# Changing a nanobody against an EthD domain-containing protein

The target is an EthD domain-containing protein from Pleosporales: MAAEGQPPLIRITVFAQHNPKLSESEFNEHWATKHGPLVAEWLQKNGIVKYVQYHTTSEARGLLSLPTLSFDGVAEFWVKDYRDFENAYSDPFYHEVVKKDEEYLFDVSTMRVTAGIELSIIEDGKIVEDPHGHL

The starting binder is a nanobody, numbered sequentially like the target: QVQLQESGGGLVQAGGSLRLSCVASGRIFSSYVMVWFRQAPGKERKFVAAIKGGRTGYAESVKGRFTISRDNAKNTVHLQMNSLKPEDTAVYYCHSFLLFSFLDYWGKGTQVTVSS

Structure prediction before any mutation:
């Protein structure tokens, strides 16, 4: 318990619309195959434990008969401490490399951010019998 | 609205020192990433140093010679430049942005000229 006990990870979630000069397919392809590899080591170096791209597409949204949000993508970051996330933005690599690619990919004026912790209720198809932690 | 005003530039001999200051007007200075960039004649603007949350980062060309610091009480960021070289000649710009709000601000710049 104490030997395995680490503070729960904080998940930071960033929603964005793509740069309107890009098509949906140009955005999704570049984000996945160029931007993702570009940022991976920088994020790892700066304490990001997990990084996930959520690609919402007009095809996927078209499968729903529900109101949908008007974002084109969601980037998610898991960190032990929010300060680790902040440290990434003092790293020269962000300013010299990453920021330009963000401006190419995203309409930065549309970005919105939230943060929280996860509580698993069902995991791998099984009910979690003893979920712990504070909400 | 944030406005940035640089000062402290000038002419200095190689090996000398200068201290640049950037005063930010407006609210919530401590939440901003504060950055120095520089632009030499005919070249693109290049990153020099950044500070956020007490952490600093430096371009390789200035590491060990330049120090960025901030005084949140005075809404001021500083760049201490030591062991100056002619290659450091540029207009130095103060830049700030608030993470993921995408409001970003640039000062008008201050000239630094390092003579040999």
């Amino acid at each position: 318990m104490a030997a395995e006990g680490q503070p729960p990870l904080i998940r930071i979630t960033v929603f964005a619309q793509h740069n309107p000069k890009l098509s949906e397919s140009e955005f999704n392809e570049h984000w996945a195959t160029k931007h993702g590899p570009l940022v991976a080591e920088w994020l790892q170096k700066n304490g990001i434990v997990k990084y996930v791209q959520y690609h919402t597409t007009s095809e996927a949204r078209g499968l729903l008969s529900l109101p949908t949000l008007s974002f084109d993508g969601v980037a998610e970051f898991w960190v032990k401490d929010y300060r680790d996330f902040e440290n990434a933005y003092s790293d020269p690599f962000y300013h010299e490399v990453v920021k330009k690619d963000e401006e190419y990919l995203f309409d930065v004026s549309t970005m919105r951010v939230t943060a929280g912790i996860e509580l698993s209720i069902i995991e791998d198809g099984k009910i979690v019998e003893d979920p712990h932690g504070h909400l | 609205q944030v406005q940035l005003q640089e000062s402290g530039g000038g002419l200095v001999q190689a090996g000398g020192s200068l201290r640049l200051s950037c005063v930010a007007s407006g609210r919530i200075f401590s939440s901003y990433v504060m950055v120095w960039f520089r632009q030499a004649p005919g070249k693109e603007r290049k990153f020099v140093a950044a500070i956020k949350g007490g952490r600093t980062g430096y371009a390789e060309s200035v590491k060990g010679r330049f120090t960025i610091s901030r005084d949140n009480a005075k809404n001021t960021v500083h760049l201490q430049m030591n062991s100056l070289k002619p290659e450091d000649t540029a207009v130095y710009y103060c830049h700030s942005f608030l993470l993921f709000s995408f409001l970003d601000y640039w000062g008008k710049g201050t000239q630094v000229t390092v003579s040999s």

All structures and binding effects here are computed, not measured.

## Step 1: Glutamate in place of Asp104

If glutamate goes in place of the binder's Asp104, the starting design is predicted to be outperformed. In CDR3, the third binding loop, aspartate has no lasting partner, whereas glutamate forms a salt bridge with target Lys99. The extra methylene probably brings the same negative charge within reach. This variant becomes the working design.

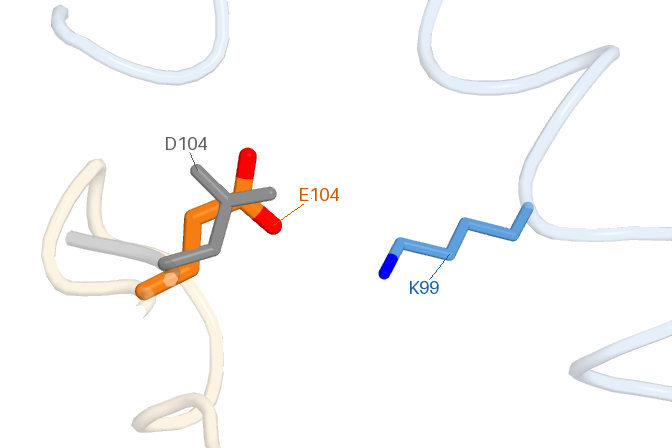
Glutamate in place of Asp104 near target Lys99, with the old side chain gray, the new one orange and the target blue. The close-ups each come from a single predicted structure, whose polar contacts are dashed; the text goes by what most predictions agree on, which may be fewer bonds.

## Step 2: Glycines in place of Phe100 and Phe102

With glycines in place of CDR3's Phe100 and Phe102, the complex is predicted to be looser. Phe100 rests against target Val14, Phe85, Tyr89, Met111 and Val113, and Phe102 against target Ser109. The glycines only graze the surface. Uncovering that hydrophobic patch is a plausible cost, though the two changes are not tested separately. Both rings stay.

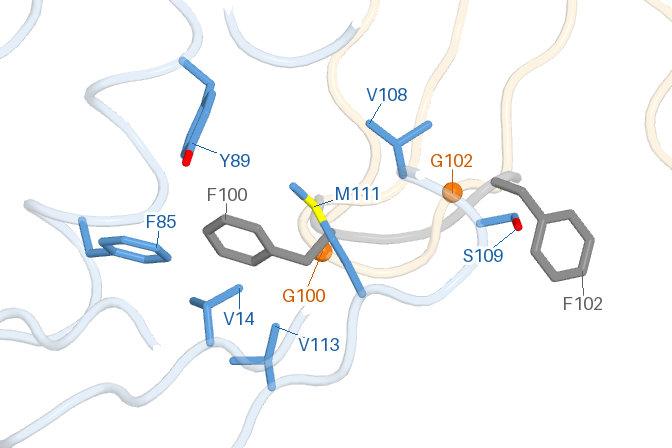
Glycines in place of Phe100 and Phe102, with target Val14, Phe85, Tyr89 and Ser109.

## Step 3: Proline in place of Phe97, isoleucine in place of Leu99

Let's talk about proline in place of Phe97 and isoleucine in place of Leu99, both in CDR3. They hurt predicted binding badly and are dropped. Phe97 normally meets target Tyr94 and His95, while Leu99 meets target Glu86 and Tyr89. The variant cannot be placed reliably, perhaps because proline's ring or isoleucine's branch near the backbone reshapes the loop.

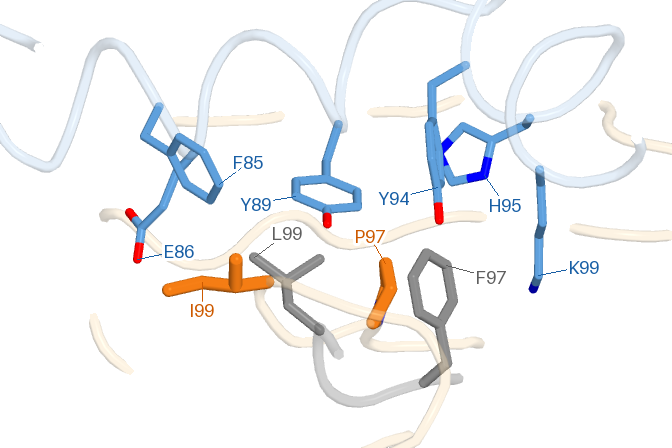
Proline in place of Phe97 and isoleucine in place of Leu99, with target Glu86, Tyr89, Tyr94 and His95.

## Step 4: Asparagine in place of Gly57, tryptophan in place of Phe100

So, asparagine in place of Gly57 and tryptophan in place of Phe100, versus the working design: the variant is expected to bind far more weakly. Gly57, in CDR2, shares a backbone-to-backbone hydrogen bond with target Ser90, and Phe100 covers the hydrophobic patch. Either larger side chain might crowd its site, but no dependable structure emerges to show this. Neither is kept.

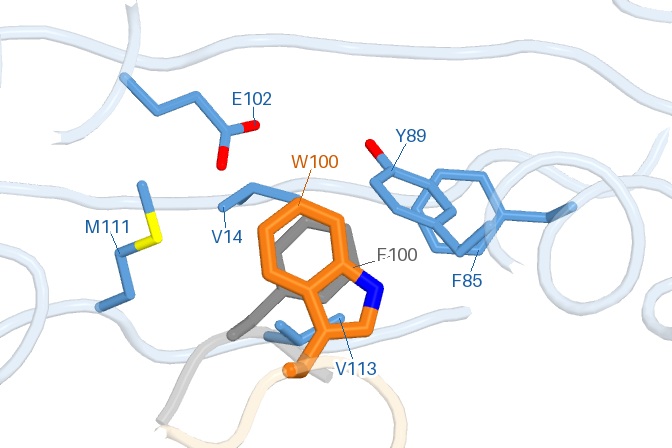
Tryptophan in place of Phe100, with target Val14, Phe85, Tyr89 and Met111.

## Step 5: Histidine in place of Lys52

If histidine goes in place of CDR2's Lys52, the working design is predicted to be roughly matched. Histidine still lies against target Glu86 but loses lysine's salt bridge to it, suggesting that this charge pair adds little overall. Lysine stays.

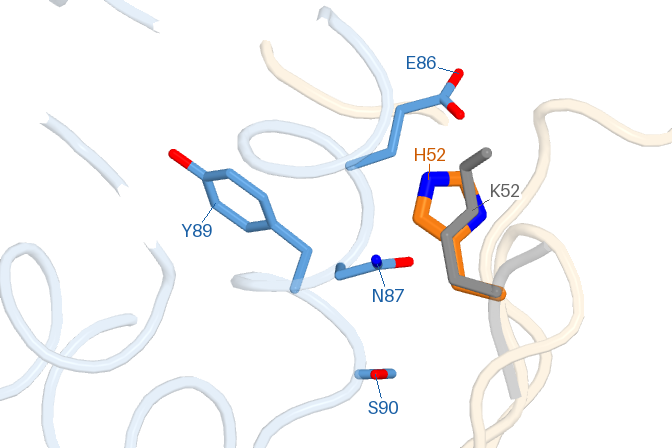
Histidine in place of Lys52, with target Glu86, Tyr89 and Ser90.

## Step 6: Proline in place of Ile51, isoleucine in place of Leu99

The complex bearing proline in place of Ile51 and isoleucine in place of Leu99 is predicted to be much looser. Ile51, in CDR2, only brushes target Ser90, while Leu99 contacts target Glu86 and Tyr89. The variant's position is uncertain. Proline may disturb the binder's backbone, but isoleucine also appears in step 3 and remains a suspect. Both are discarded.

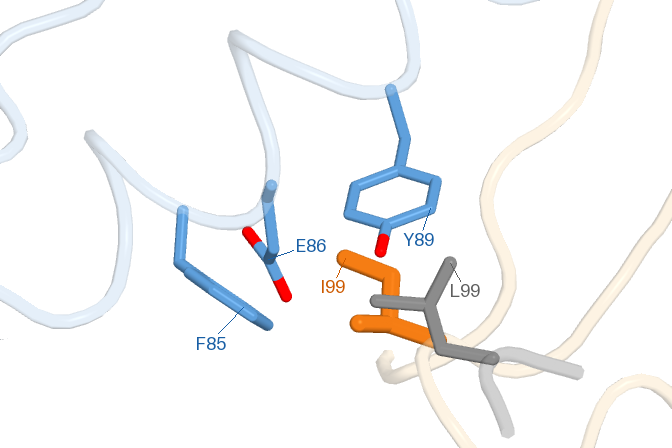
Isoleucine in place of Leu99, with target Phe85, Glu86 and Tyr89.

## Step 7: Histidine in place of Leu99

Consider histidine in place of Leu99. It leaves predicted binding about the same. Histidine keeps the contact with target Tyr89 and trades target Glu86 for Phe85, while binder Phe100 gains target Phe77. This CDR3 position apparently accepts a polar ring, but the change is not adopted.

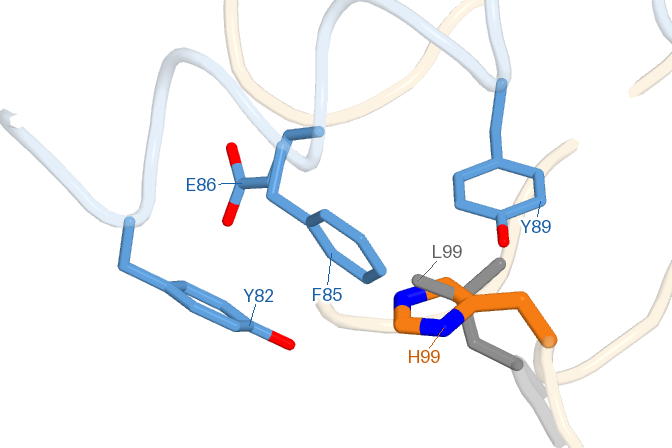
Histidine in place of Leu99, with target Phe85, Glu86 and Tyr89.

## Step 8: Alanines in place of Lys52 and Thr56

Now, alanines in place of CDR2's Lys52 and Thr56, versus the working design: the variant is predicted to bind tighter. Position 52 gives up its salt bridge with target Glu86 and settles against target Tyr89 and Ser90. Position 56 skims target Ser90 before and after.

Nearby, binder Gly54 gains a backbone hydrogen bond to target Asn87, and binder Arg55 reaches target Ser90. Binder Ala50 and Gly57 lose their hold on that serine, and binder Val33 eases off target Tyr89. Smaller side chains may let the loop reseat, though neither can take sole credit. Both join the working design.

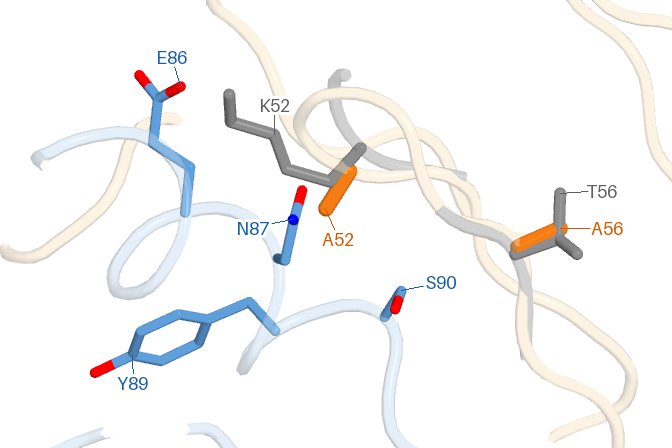
Alanines in place of Lys52 and Thr56, with target Glu86, Asn87, Tyr89 and Ser90.

## Step 9: Serine in place of Ala50, tryptophan in place of Phe100

If serine goes in place of Ala50 and tryptophan in place of Phe100, the working design is expected to remain the better binder. In CDR2, serine retains alanine's contact with target His95 and adds a hydrogen bond to target Ser90's backbone. Tryptophan adds target Phe77 and Tyr89 to phenylalanine's partners.

However, binder His95 loses its hydrogen bond to target Lys99, and binder Glu104 approaches the like-charged target Glu103. These shifts may outweigh the added contacts. Neither change is kept.

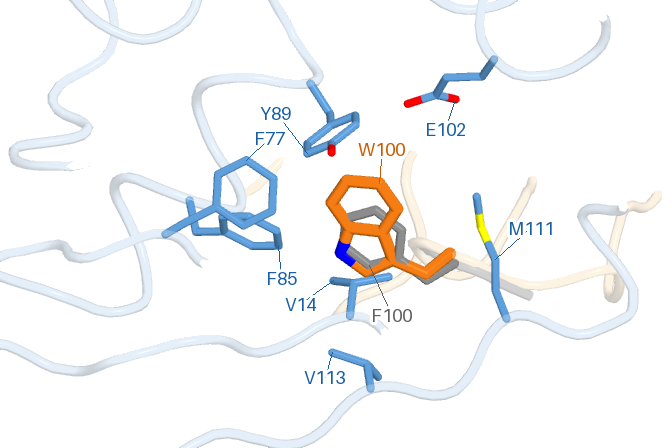
Tryptophan in place of Phe100, with target Val14, Phe77, Phe85 and Tyr89.

## Step 10: Histidine in place of Ala50

With histidine in place of Ala50, the modelled complex is far looser. Alanine's methyl group sits against target His95, probably leaving too little room for a ring, although the variant yields no trustworthy arrangement. Alanine stays.

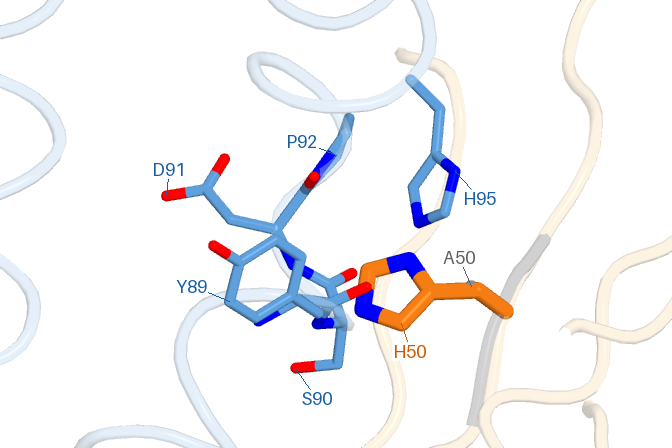
Histidine in place of Ala50, overlaid on the earlier design's pose, with target Ser90, Pro92 and His95.

## Step 11: Threonine in place of Gly54

Let's turn to threonine in place of CDR2's Gly54. It makes little difference to predicted binding. The backbone hydrogen bond to target Asn87 persists, and threonine's hydroxyl also bonds to that residue, perhaps merely replacing a bond to water. Glycine is retained.

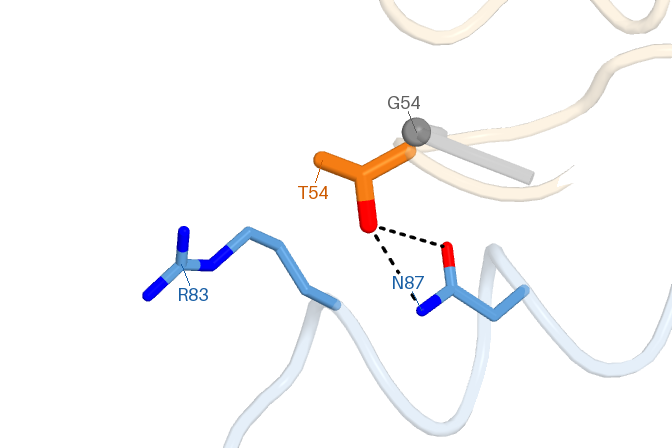
Threonine in place of Gly54, with target Arg83 and Asn87.

## Step 12: Histidine in place of Ala52, leucine in place of Gly57

So, histidine in place of Ala52 and leucine in place of Gly57, versus the working design: computed binding is far weaker. Ala52 nestles against target Tyr89 and Ser90, and Gly57 lightly touches target Ser90 and Pro92. The variant finds no clear fit and is dropped. Histidine was tolerated in step 5, so bulk at position 57, shared with step 4, is the likelier cause.

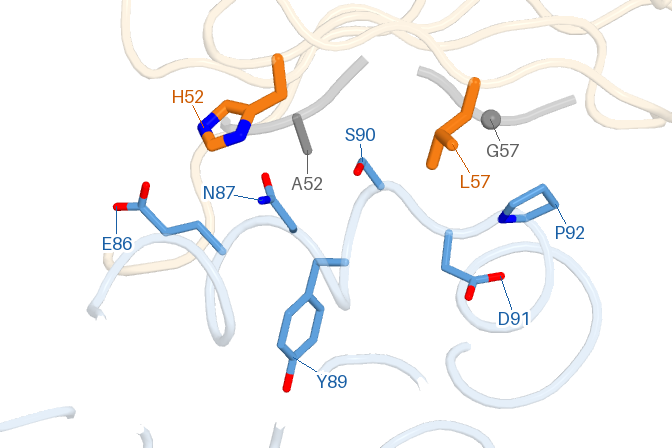
Histidine in place of Ala52 and leucine in place of Gly57, with target Tyr89, Ser90 and Pro92.

## Step 13: Lysine in place of Arg55

If lysine goes in place of CDR2's Arg55, predicted binding about matches the working design's. Both long, positive side chains lie along target Asn87 and Ser90. Arginine's hydrogen bond to target Asn46 disappears and seems dispensable. Arginine stays.

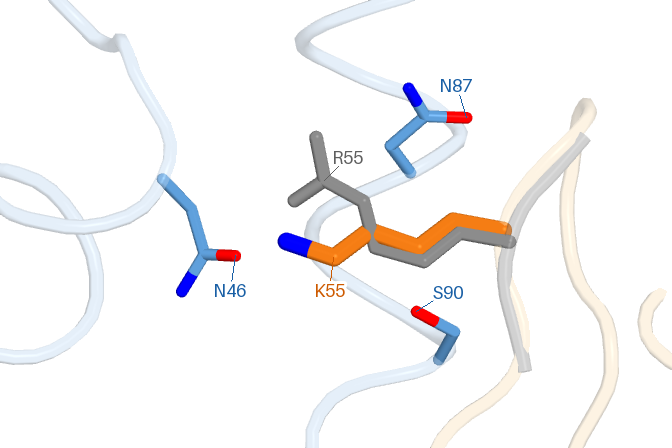
Lysine in place of Arg55, with target Asn46, Asn87 and Ser90.

## Step 14: Histidine in place of Phe102, glycine in place of Glu104

The complex bearing histidine in place of Phe102 and glycine in place of Glu104 is predicted to be about as tight. Position 102's contact with target Ser109 fades, and position 104's salt bridge to target Lys99 vanishes. Binder Ala50 gains target Ser90, while binder Val35 loses target His95. Given step 1, these contacts do not explain the tie. Neither change carries forward.

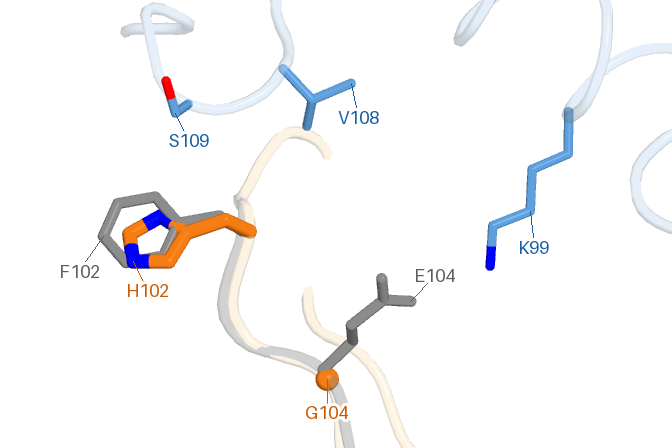
Histidine in place of Phe102 and glycine in place of Glu104, with target Lys99, Val108 and Ser109.

## Step 15: Histidine in place of Ala50, leucine in place of Gly54

Let's talk about histidine in place of Ala50 and leucine in place of Gly54. They sharply weaken predicted binding and are set aside. The original residues meet target His95 and Asn87 respectively, but the variant's contacts cannot be read reliably. Histidine alone has a similar effect in step 10, so leucine need not be responsible.

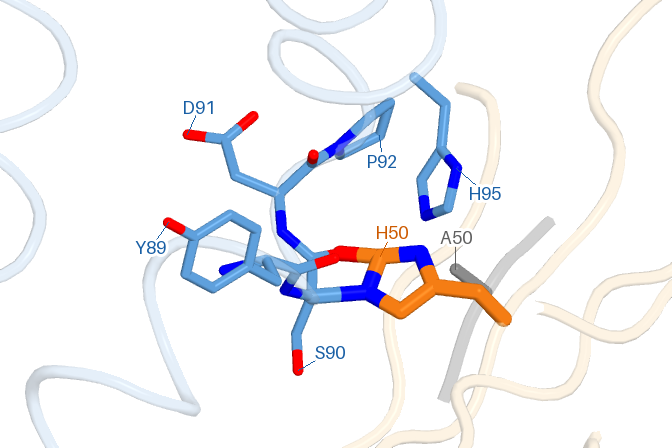
Histidine in place of Ala50, with target Ser90, Pro92 and His95.

## Step 16: Methionine in place of Tyr58, tyrosine in place of Leu99

Next, methionine in place of Tyr58 and tyrosine in place of Leu99, versus the working design: they are expected to bind about equally. CDR2's position 58 only skirts target Pro92 either way. Position 99 loses target Phe85 but keeps Tyr89, which binder Val33 and Phe97 now also contact. Gains and losses may cancel, and the working design stands.

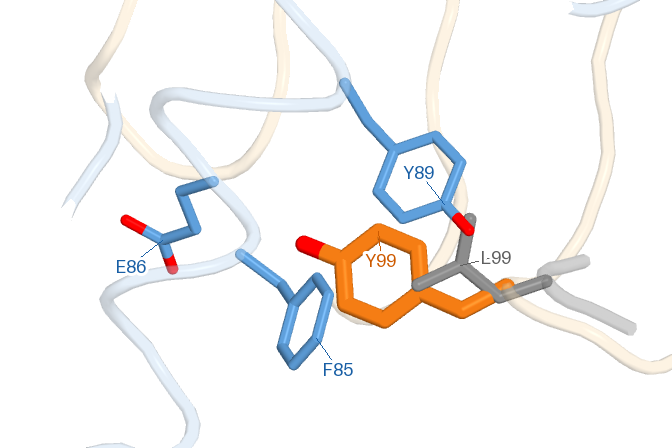
Tyrosine in place of Leu99, with target Phe85, Glu86 and Tyr89.

## Step 17: Alanine in place of Val33, leucine in place of Phe97

If alanine goes in place of Val33 and leucine in place of Phe97, the working design is predicted to be roughly equalled. CDR1's position 33 stays marginal to target Tyr89, and leucine meets target His95 more lightly than phenylalanine. Renewed contacts from binder Ala50 and Gly57 to target Ser90 may compensate. Neither change is adopted.

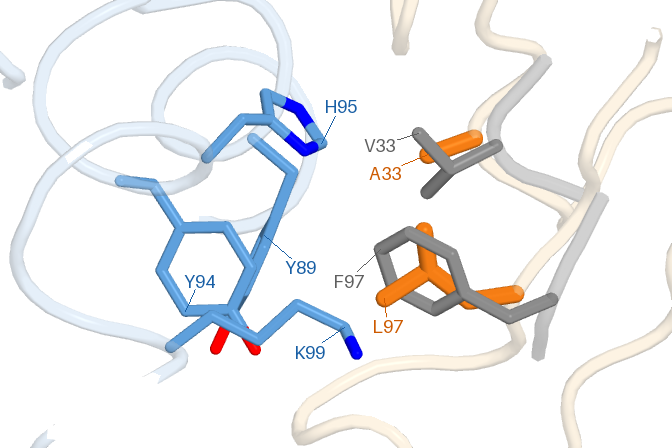
Alanine in place of Val33 and leucine in place of Phe97, with target Tyr89, Tyr94 and His95.

## Step 18: Proline in place of Leu99, alanine in place of Phe102

With proline in place of Leu99 and alanine in place of Phe102, the complex is predicted to be tighter. Proline keeps target Tyr89 while releasing Phe85, and alanine still reaches target Ser109. Binder Val33 and Phe97 close onto target Tyr89, although binder His95 loses its hydrogen bond to target Lys99. Proline may steady CDR3 in a suitable shape, but its effect cannot be separated from alanine's. Both are kept.

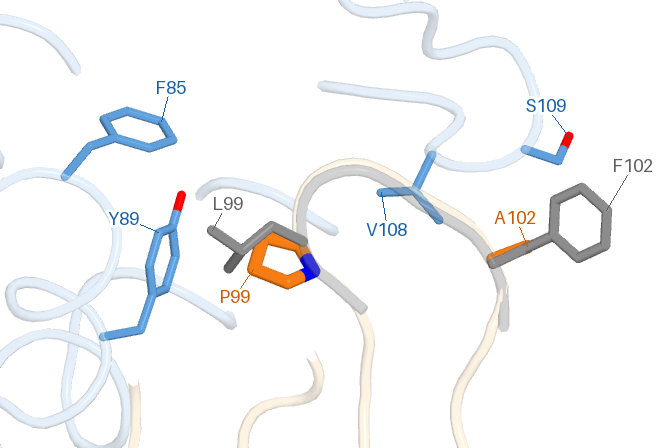
Proline in place of Leu99 and alanine in place of Phe102, with target Phe85, Tyr89 and Ser109.

## The resulting design

The best design carries Ala52, Ala56, Pro99, Ala102 and Glu104. Its interface is modelled with confidence, and it is predicted to bind far better than the starting nanobody.

Its sequence is: QVQLQESGGGLVQAGGSLRLSCVASGRIFSSYVMVWFRQAPGKERKFVAAIAGGRAGYAESVKGRFTISRDNAKNTVHLQMNSLKPEDTAVYYCHSFLPFSALEYWGKGTQVTVSS

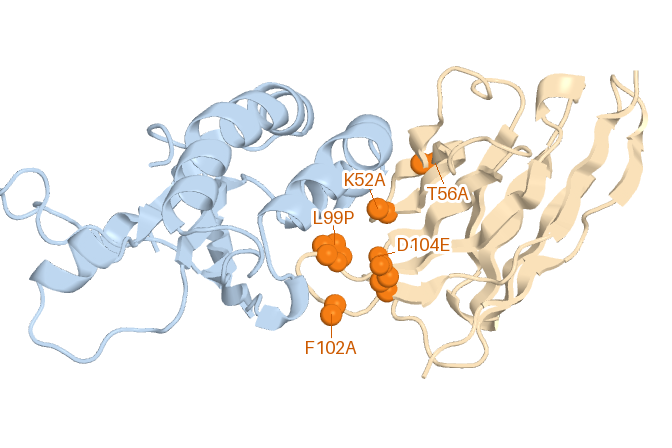
The final complex, with the target pale blue, the binder pale orange and the changed side chains as orange spheres.

## What this target wants

The predictions favor phenylalanine at binder position 100, covering target Val14, Phe77, Phe85, Tyr89, Met111 and Val113. They also favor nonpolar side chains around target Tyr89 and His95, supplied by binder Val33, Val35, Phe47, Ala50, Ala52, Phe97 and Pro99. Binder position 102 needs no ring. At 104, glutamate reaches target Lys99 better than aspartate, though that bridge is not always essential.

In CDR2, the predictions favor small residues at 50, 52 and 57, with Gly54 and Arg55 meeting target Asn87. They disfavor histidine at 50 and, on evidence from paired changes only, serine at 50, larger residues at 57, proline at 51 or 97, isoleucine at 99, and glycine or tryptophan at 100.